Designing an antibody Fv against a bacterial peptide ABC transporter substrate-binding protein

Target: MPTIQVEGRGSFQVEEGTKLVLALEDNDVDILHRCGGNARCTTCRVEVLAGDAGPVEEAEAKILDAKGFREENIRLSCQIRVQSDLTVKPVMTATDSGMDPGTRPQD

Starting design: VH: QVQLVESGAEVKKPGSSVKVSCKASGGSLSTGAISWVRQAPGRGLEWMGRFFPAKDEANYAQNFPGRVTITADKSTSTVYMELRSLTSDDTAVYYCAREFGTYAMAVWGQGTMVTVSS VL: AIRMTQSPSTLSASVGDRVTITCRASQTIYTRLAWYQQKPGKAPKLLIYDADELMSGVPSRFSGSGSGTEFTLTISSLQPDDFATYYCQQGKQDEEFTFGQGTRLEIK

Predicted structure:
Amino acid sequence: MPTIQVEGRGSFQVEEGTKLVLALEDNDVDILHRCGGNARCTTCRVEVLAGDAGPVEEAEAKILDAKGFREENIRLSCQIRVQSDLTVKPVMTATDSGMDPGTRPQD
Amino acid sequence: QVQLVESGAEVKKPGSSVKVSCKASGGSLSTGAISWVRQAPGRGLEWMGRFFPAKDEANYAQNFPGRVTITADKSTSTVYMELRSLTSDDTAVYYCAREFGTYAMAVWGQGTMVTVSS
Amino acid sequence: AIRMTQSPSTLSASVGDRVTITCRASQTIYTRLAWYQQKPGKAPKLLIYDADELMSGVPSRFSGSGSGTEFTLTISSLQPDDFATYYCQQGKQDEEFTFGQGTRLEIK
């Protein structure tokens, strides 16, 4: 079972293929997902500090390129299926913003 | 959710130091960086520096060479900003703010007025 | 440090007007630009992050646009509550944060 390390918050294990944004939310990480996990916003973004987050599909690539996030090791957690150990840093959280996280993303 | 509560107003003499506190009442210091921003009366906003609780590190603006130290006490969820060698040009309201999205400042303290007079 | 230049410095407008405030960066900041509203005696309030993303609870008459070096804040139909000073702020990775000089919006 892959281990997800979250900078400054500890770690947890998930089933292989779990959507990262859901893994974070279900393990008490208050990451934002304001568009509901549809690659139409960037509030679910994470910094990938270590590990292989997998391929960047067309919808994710378009928004990351438009925002210049490719240069910053940024991925959208709603677009990552966990296949192996990852170390990540959530960028935008409810605690830091006072915002509601948004609708729970679909699996 | 997170509220930032700053310490009370200060009146200081030139040449002294001031230490302003910023307490996170609704959350943990480990969630994100805290910035310090000041505003002289009738003037604009000036970023002073930021503290990363997870790394126990700080970065400082070039305009305050050697005069600013930002520290934290995780047990009390409090960040401190100390400004040394005060002059009348340092008279300002000092804000702490929690960063969101690694730069935007979504949650602000109420501000601490520091008056430096001879 | 990246210099942020706001214009105009002061803007007078009537209720119902469309208002635009411009912020220019001395080098590309991609979309790492925030807009703040500040009323006298109060802390700044974050309105927009990432150039065009509206904070929860901010009226939809506020909008932002731009990327690279030129950014705008638009109020589509000015209301009396919008009297305030507005600041832009860049947050480019690995740089000091800097604010624009501010735009004081006065309601005629």

The site combines a helical stretch of the target, A94 to S97, with loop residues L32, M92 and M99 and charged side chains such as R45 on a strand and K67 on a helix. Antibody residues are always marked heavy or light, numbered sequentially along each chain, and unmarked residues are the target's. All structures and binding outcomes here are computed predictions, not experimental measurements. Each variant is built from the incumbent, the best design so far, and compared with it.

How does heavy G32V + heavy E99A + light E53L fare? Heavy G32 in CDR-H1 and heavy E99 in CDR-H3 only graze D96, while light E53 in CDR-L2 forms a salt bridge with K67. The calculation strongly disfavors the variant and finds no reliable pose. Leucine cannot pair with lysine's charge, but either heavy mutation could also be responsible.

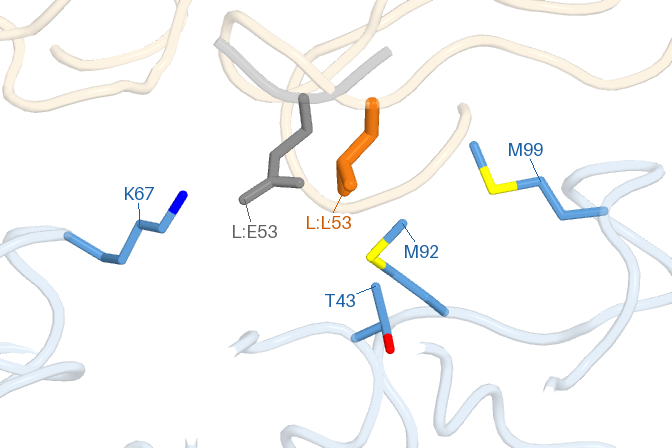
Light E53L near T43, K67, M92 and M99, with the old side chain gray, the new one orange and the target's residues blue. Throughout, dashed lines are the polar contacts of just the one model drawn; the description keeps to bonds found in a majority of the models.

What about heavy S30D + heavy R98Q + heavy F100I? Heavy S30 in CDR-H1 has no stable contact. In CDR-H3, heavy R98 salt-bridges D96, and heavy F100 packs against L32, M92, S97 and M99. This variant ranks worse, and its placement is uncertain. Giving up a charge pair and an aromatic ring together may be the cost, though their shares cannot be separated.

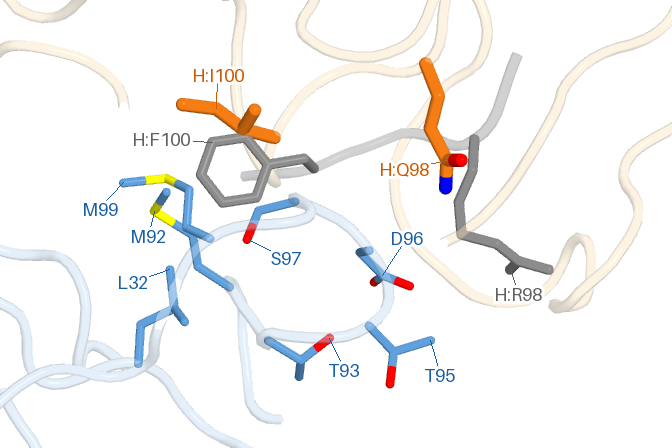
Heavy F100I and heavy R98Q, with L32, M92, D96, S97 and M99 among the target residues shown.

What happens with heavy G32Y + heavy F100Y? The glycine lies at the edge of D96, and the phenylalanine rests on the leucine and methionine patch. The variant ranks far worse, with no dependable pose. A large ring replacing glycine may crowd the loop, or the hydroxyl at heavy 100 may suit its greasy surroundings poorly.

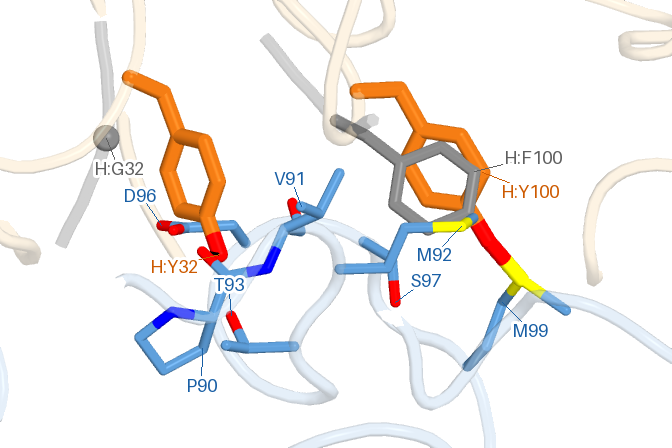
Heavy F100Y and heavy G32Y beside target residues including V91, M92, D96 and M99.

How does light Y30H compare? This CDR-L1 tyrosine only brushes K67 and G68. The calculation favors the mutation, and the variant becomes the incumbent. Histidine makes faint contact with G68 and E71, while light T31 gains a hydrogen bond to the K67 backbone and heavy A54 now packs on E7. The smaller ring may let the Fv settle differently, since its own contacts explain little.

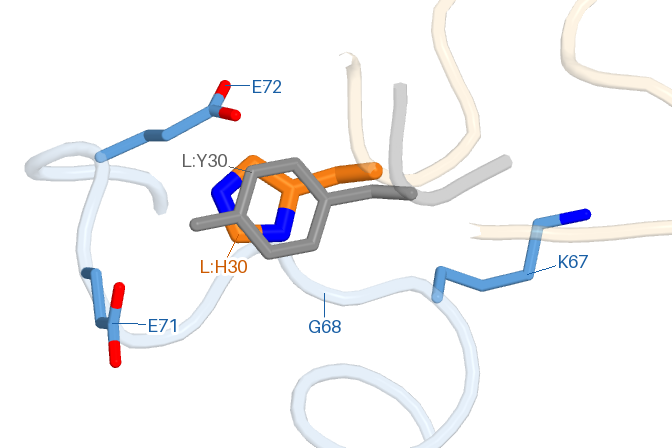
Light Y30H with K67, G68, E71 and E72.

What does heavy G32N do alone? The glycine it replaces hardly reaches D96. The variant ranks worse. Asparagine packs on D96 and hydrogen-bonds to it, so the contacts do not account for the loss. Together with the valine and tyrosine variants, this suggests that the loop needs glycine's small size or backbone freedom.

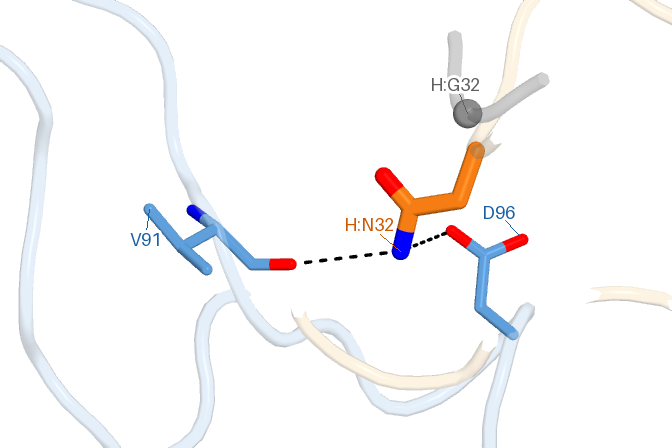
Heavy G32N next to V91 and D96.

Where does heavy F100E rank? In the incumbent, this ring contacts L32, M92, D96, S97 and M99. The mutation is heavily disfavored by the calculation, leaving no credible pose. Here the damage traces to one position. Glutamate probably forfeits hydrophobic packing while placing a negative charge beside the acidic D96.

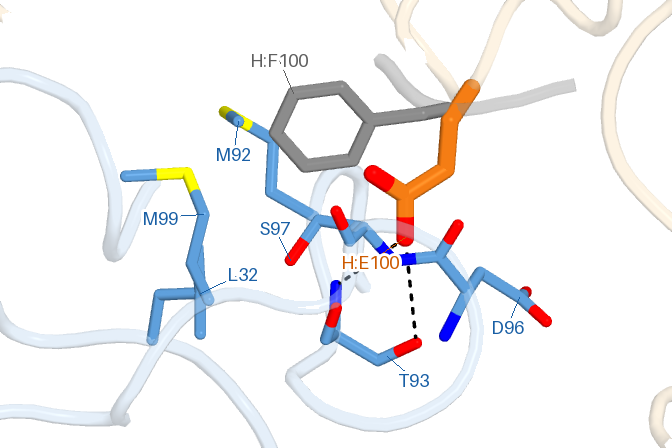
Heavy F100E amid L32, M92, T93, D96, S97 and M99.

And heavy S28T + heavy F100E? Heavy S28 in CDR-H1 makes no lasting contact, whereas heavy F100 covers the hydrophobic patch. This pair also ranks far worse and cannot be placed with confidence. A conservative change at a position off the interface evidently does not make up for the lost ring.

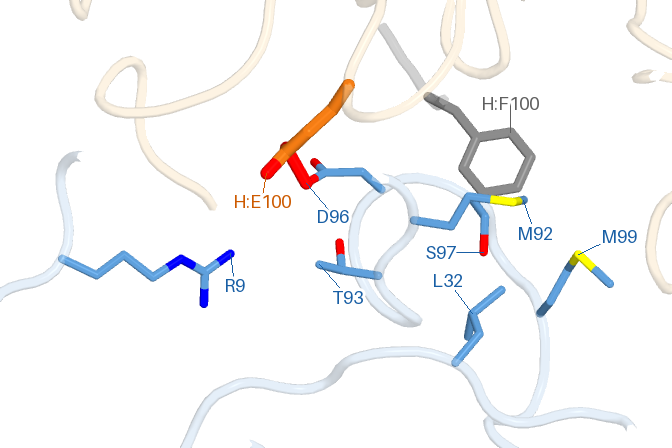
Heavy F100E, with R9, L32, M92, D96 and M99 among the residues drawn.

What follows from light R32Q + light M55F? Light R32 in CDR-L1 forms a salt bridge with E72, and light M55 in CDR-L2 just skims S97. The calculation ranks the variant far worse and gives no trustworthy pose. Glutamine removes the positive charge, and the rigid phenylalanine may fit badly where a flexible methionine sat. Either could matter.

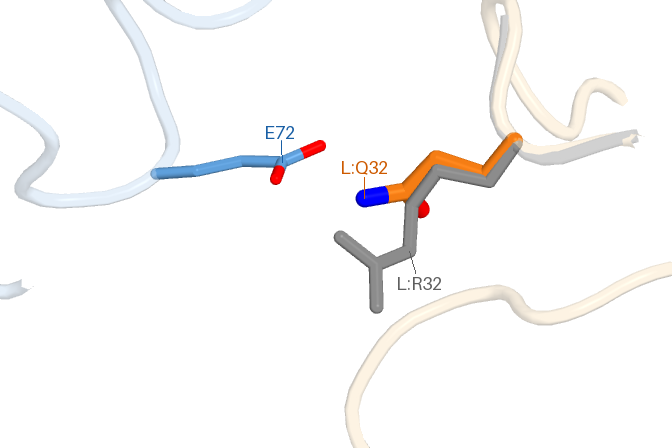
Light R32Q near E72, with the variant laid onto the earlier design's pose.

How does heavy F100E + heavy A106G + light Q93L turn out? Besides the phenylalanine's patch, the contacts involved are heavy A106 in CDR-H3 packing on S97 and light Q93 in CDR-L3 grazing E72. The variant is strongly disfavored, and its pose is unresolved. Heavy F100E does this much harm by itself, so little can be learned about the other mutations.

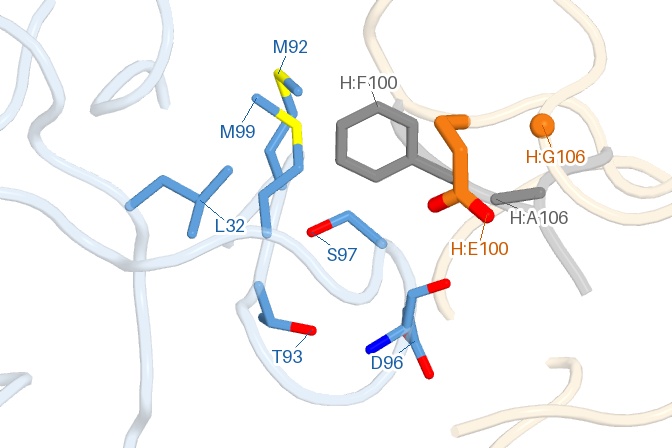
Heavy F100E and heavy A106G with L32, M92, T93, D96, S97 and M99.

What is the effect of light S56D? This CDR-L2 serine packs against M99. The variant ranks better and takes over as the incumbent. Aspartate keeps that packing, adds a salt bridge with R34 and hydrogen-bonds to the D100 backbone. Light Y49 also gains contact with M99. A short acidic side chain appears well matched to the arginine and backbone amide within its reach.

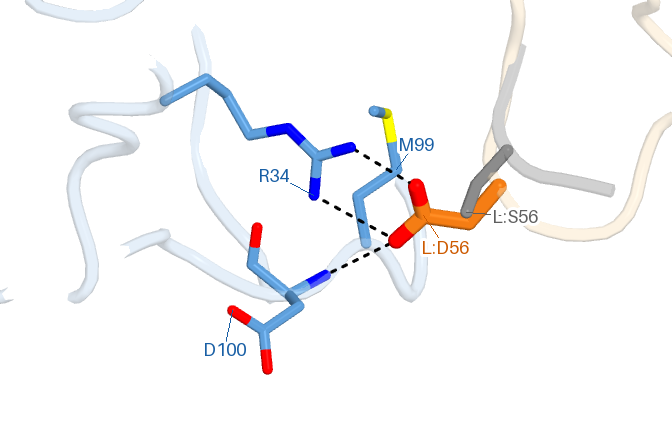
Light S56D with R34, M99 and D100.

How about heavy G32P + heavy F100L + light Y49K? Heavy G32 borders D96, heavy F100 sits on its patch, and the framework residue light Y49 packs on M92 and M99. The outcome is a far worse ranking, without a convincing pose. Proline restricts the backbone, leucine offers less surface than phenylalanine, and lysine brings a charge to the methionines. Any of these could contribute.

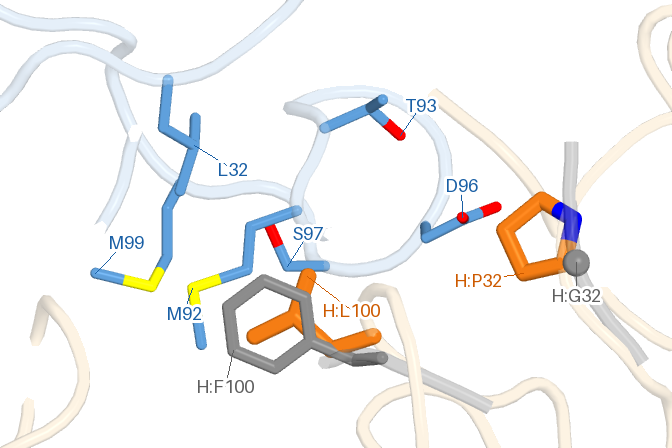
Heavy F100L and heavy G32P near L32, M92, D96 and M99, with the variant overlaid on the earlier design's pose.

What comes of heavy T31N + light R32F + light D56S? Heavy T31 in CDR-H1 packs on R9 and hydrogen-bonds to D96. Light R32 packs on F69 and pairs with E72, while light D56 engages R34, M99 and D100. The calculation strongly disfavors this combination and settles on no firm pose. Reverting light D56 gives up an earlier predicted gain, and losing the arginine's charge or the threonine's fit may add to the cost.

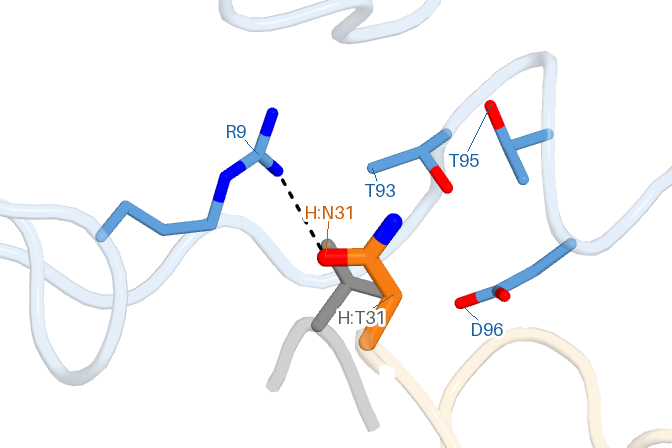
Heavy T31N with R9, T93, T95 and D96.

How does heavy T31E + light E96S rank? The threonine touches R9 and bonds to D96, while light E96 in CDR-L3 has no regular partner on the target. The calculation favors the pair, and both mutations pass into the new incumbent. Heavy E31 trades the D96 hydrogen bond for a salt bridge with R9, and light S96 stays off the target. Heavy Q1 now packs on G98, and heavy V2 forms a backbone hydrogen bond with T95. The new charge pair is a plausible cause, though neither mutation is tested alone.

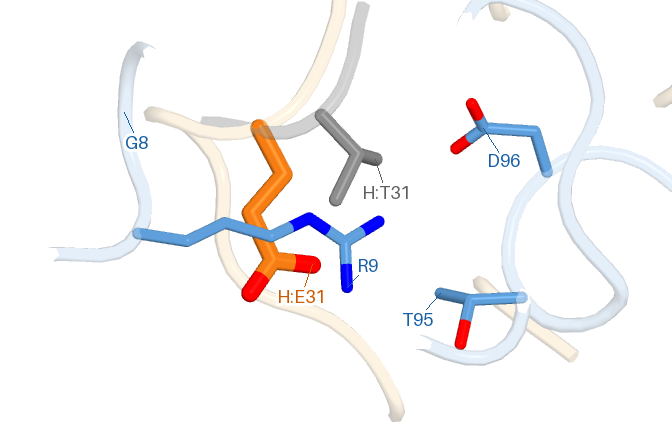
Heavy T31E with G8, R9, T95 and D96.

What about heavy S30N + heavy P53G + heavy T102R? Heavy S30 now hydrogen-bonds to the G8 backbone, heavy P53 in CDR-H2 makes no consistent contact, and heavy T102 in CDR-H3 packs on V91. This variant ranks better and becomes the incumbent. The asparagine packs on G8, the glycine remains out of contact, and the arginine keeps V91 while reaching a salt bridge with E47. That long, charged side chain may explain the gain, but the credit belongs to the set.

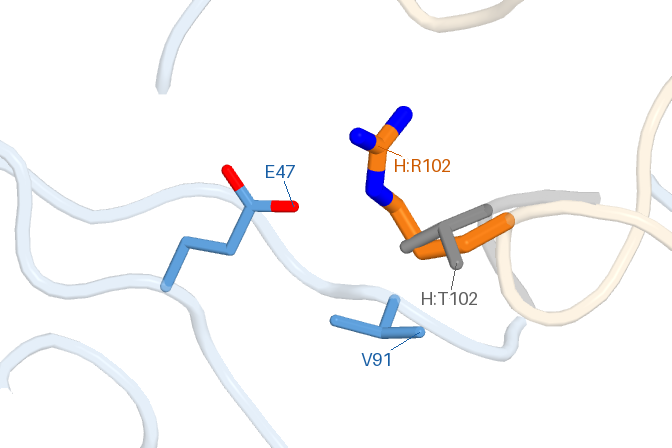
Heavy T102R with E47 and V91.

What does heavy E31K do? The glutamate packs on G8 and R9, salt-bridges R9, and hydrogen-bonds to K89 through its own backbone. The mutation is disfavored by the calculation. Lysine still packs on R9 but holds a positive charge close to it. Attraction has probably turned into repulsion, which supports keeping an acid here.

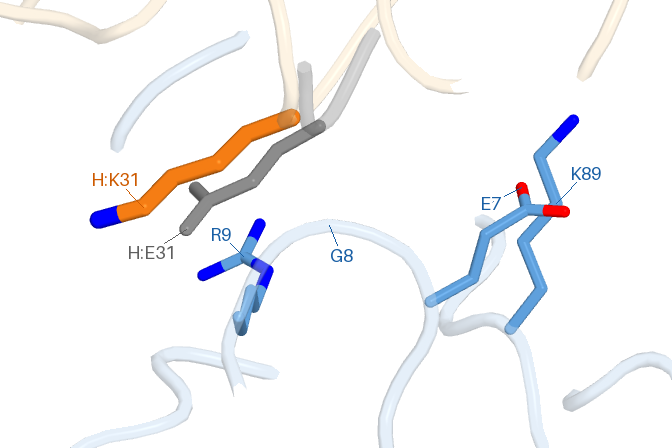
Heavy E31K with E7, G8, R9 and K89.

The best design overall carries heavy S30N + T31E + P53G + T102R and light Y30H + S56D + E96S. It ranks far better than the start, and its interface is predicted with confidence.

Final design: VH: QVQLVESGAEVKKPGSSVKVSCKASGGSLNEGAISWVRQAPGRGLEWMGRFFGAKDEANYAQNFPGRVTITADKSTSTVYMELRSLTSDDTAVYYCAREFGRYAMAVWGQGTMVTVSS VL: AIRMTQSPSTLSASVGDRVTITCRASQTIHTRLAWYQQKPGKAPKLLIYDADELMDGVPSRFSGSGSGTEFTLTISSLQPDDFATYYCQQGKQDESFTFGQGTRLEIK

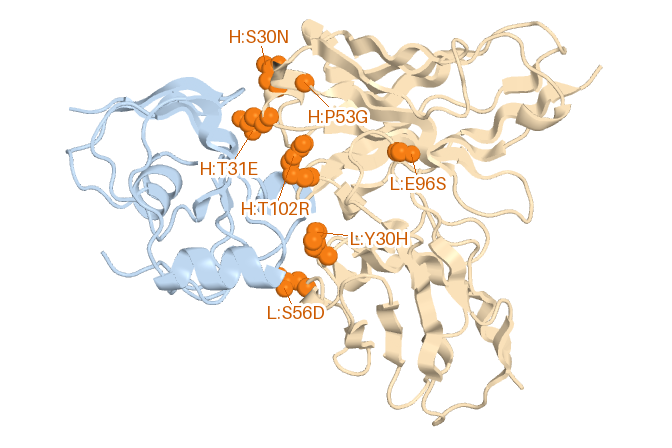
The whole final complex, with the target pale blue, the binder pale orange and the side chains that differ from the start as orange spheres.

Against this target, the predictions favor a hydrophobic center ringed by complementary charges. Phenylalanine at heavy 100 covers L32, M92 and M99, with light Y49 and light M55 also packing on the methionines. Acidic side chains suit heavy 31 opposite R9 and light 56 opposite R34, and the best design retains light D50 against R45 and light D52 and light E53 against K67. Arginines at heavy 98 and heavy 102 meet D96 and E47. Histidine is preferred to tyrosine at light 30. Light R32 seems worth keeping, although it is only replaced alongside other mutations and ends up packing on F69 without its E72 bridge.

The predictions argue against an acid at heavy 100, a positive charge at heavy 31 and a side chain at heavy 32. Every variant that replaces heavy F100 or heavy G32 ranks worse, even one that adds a hydrogen bond.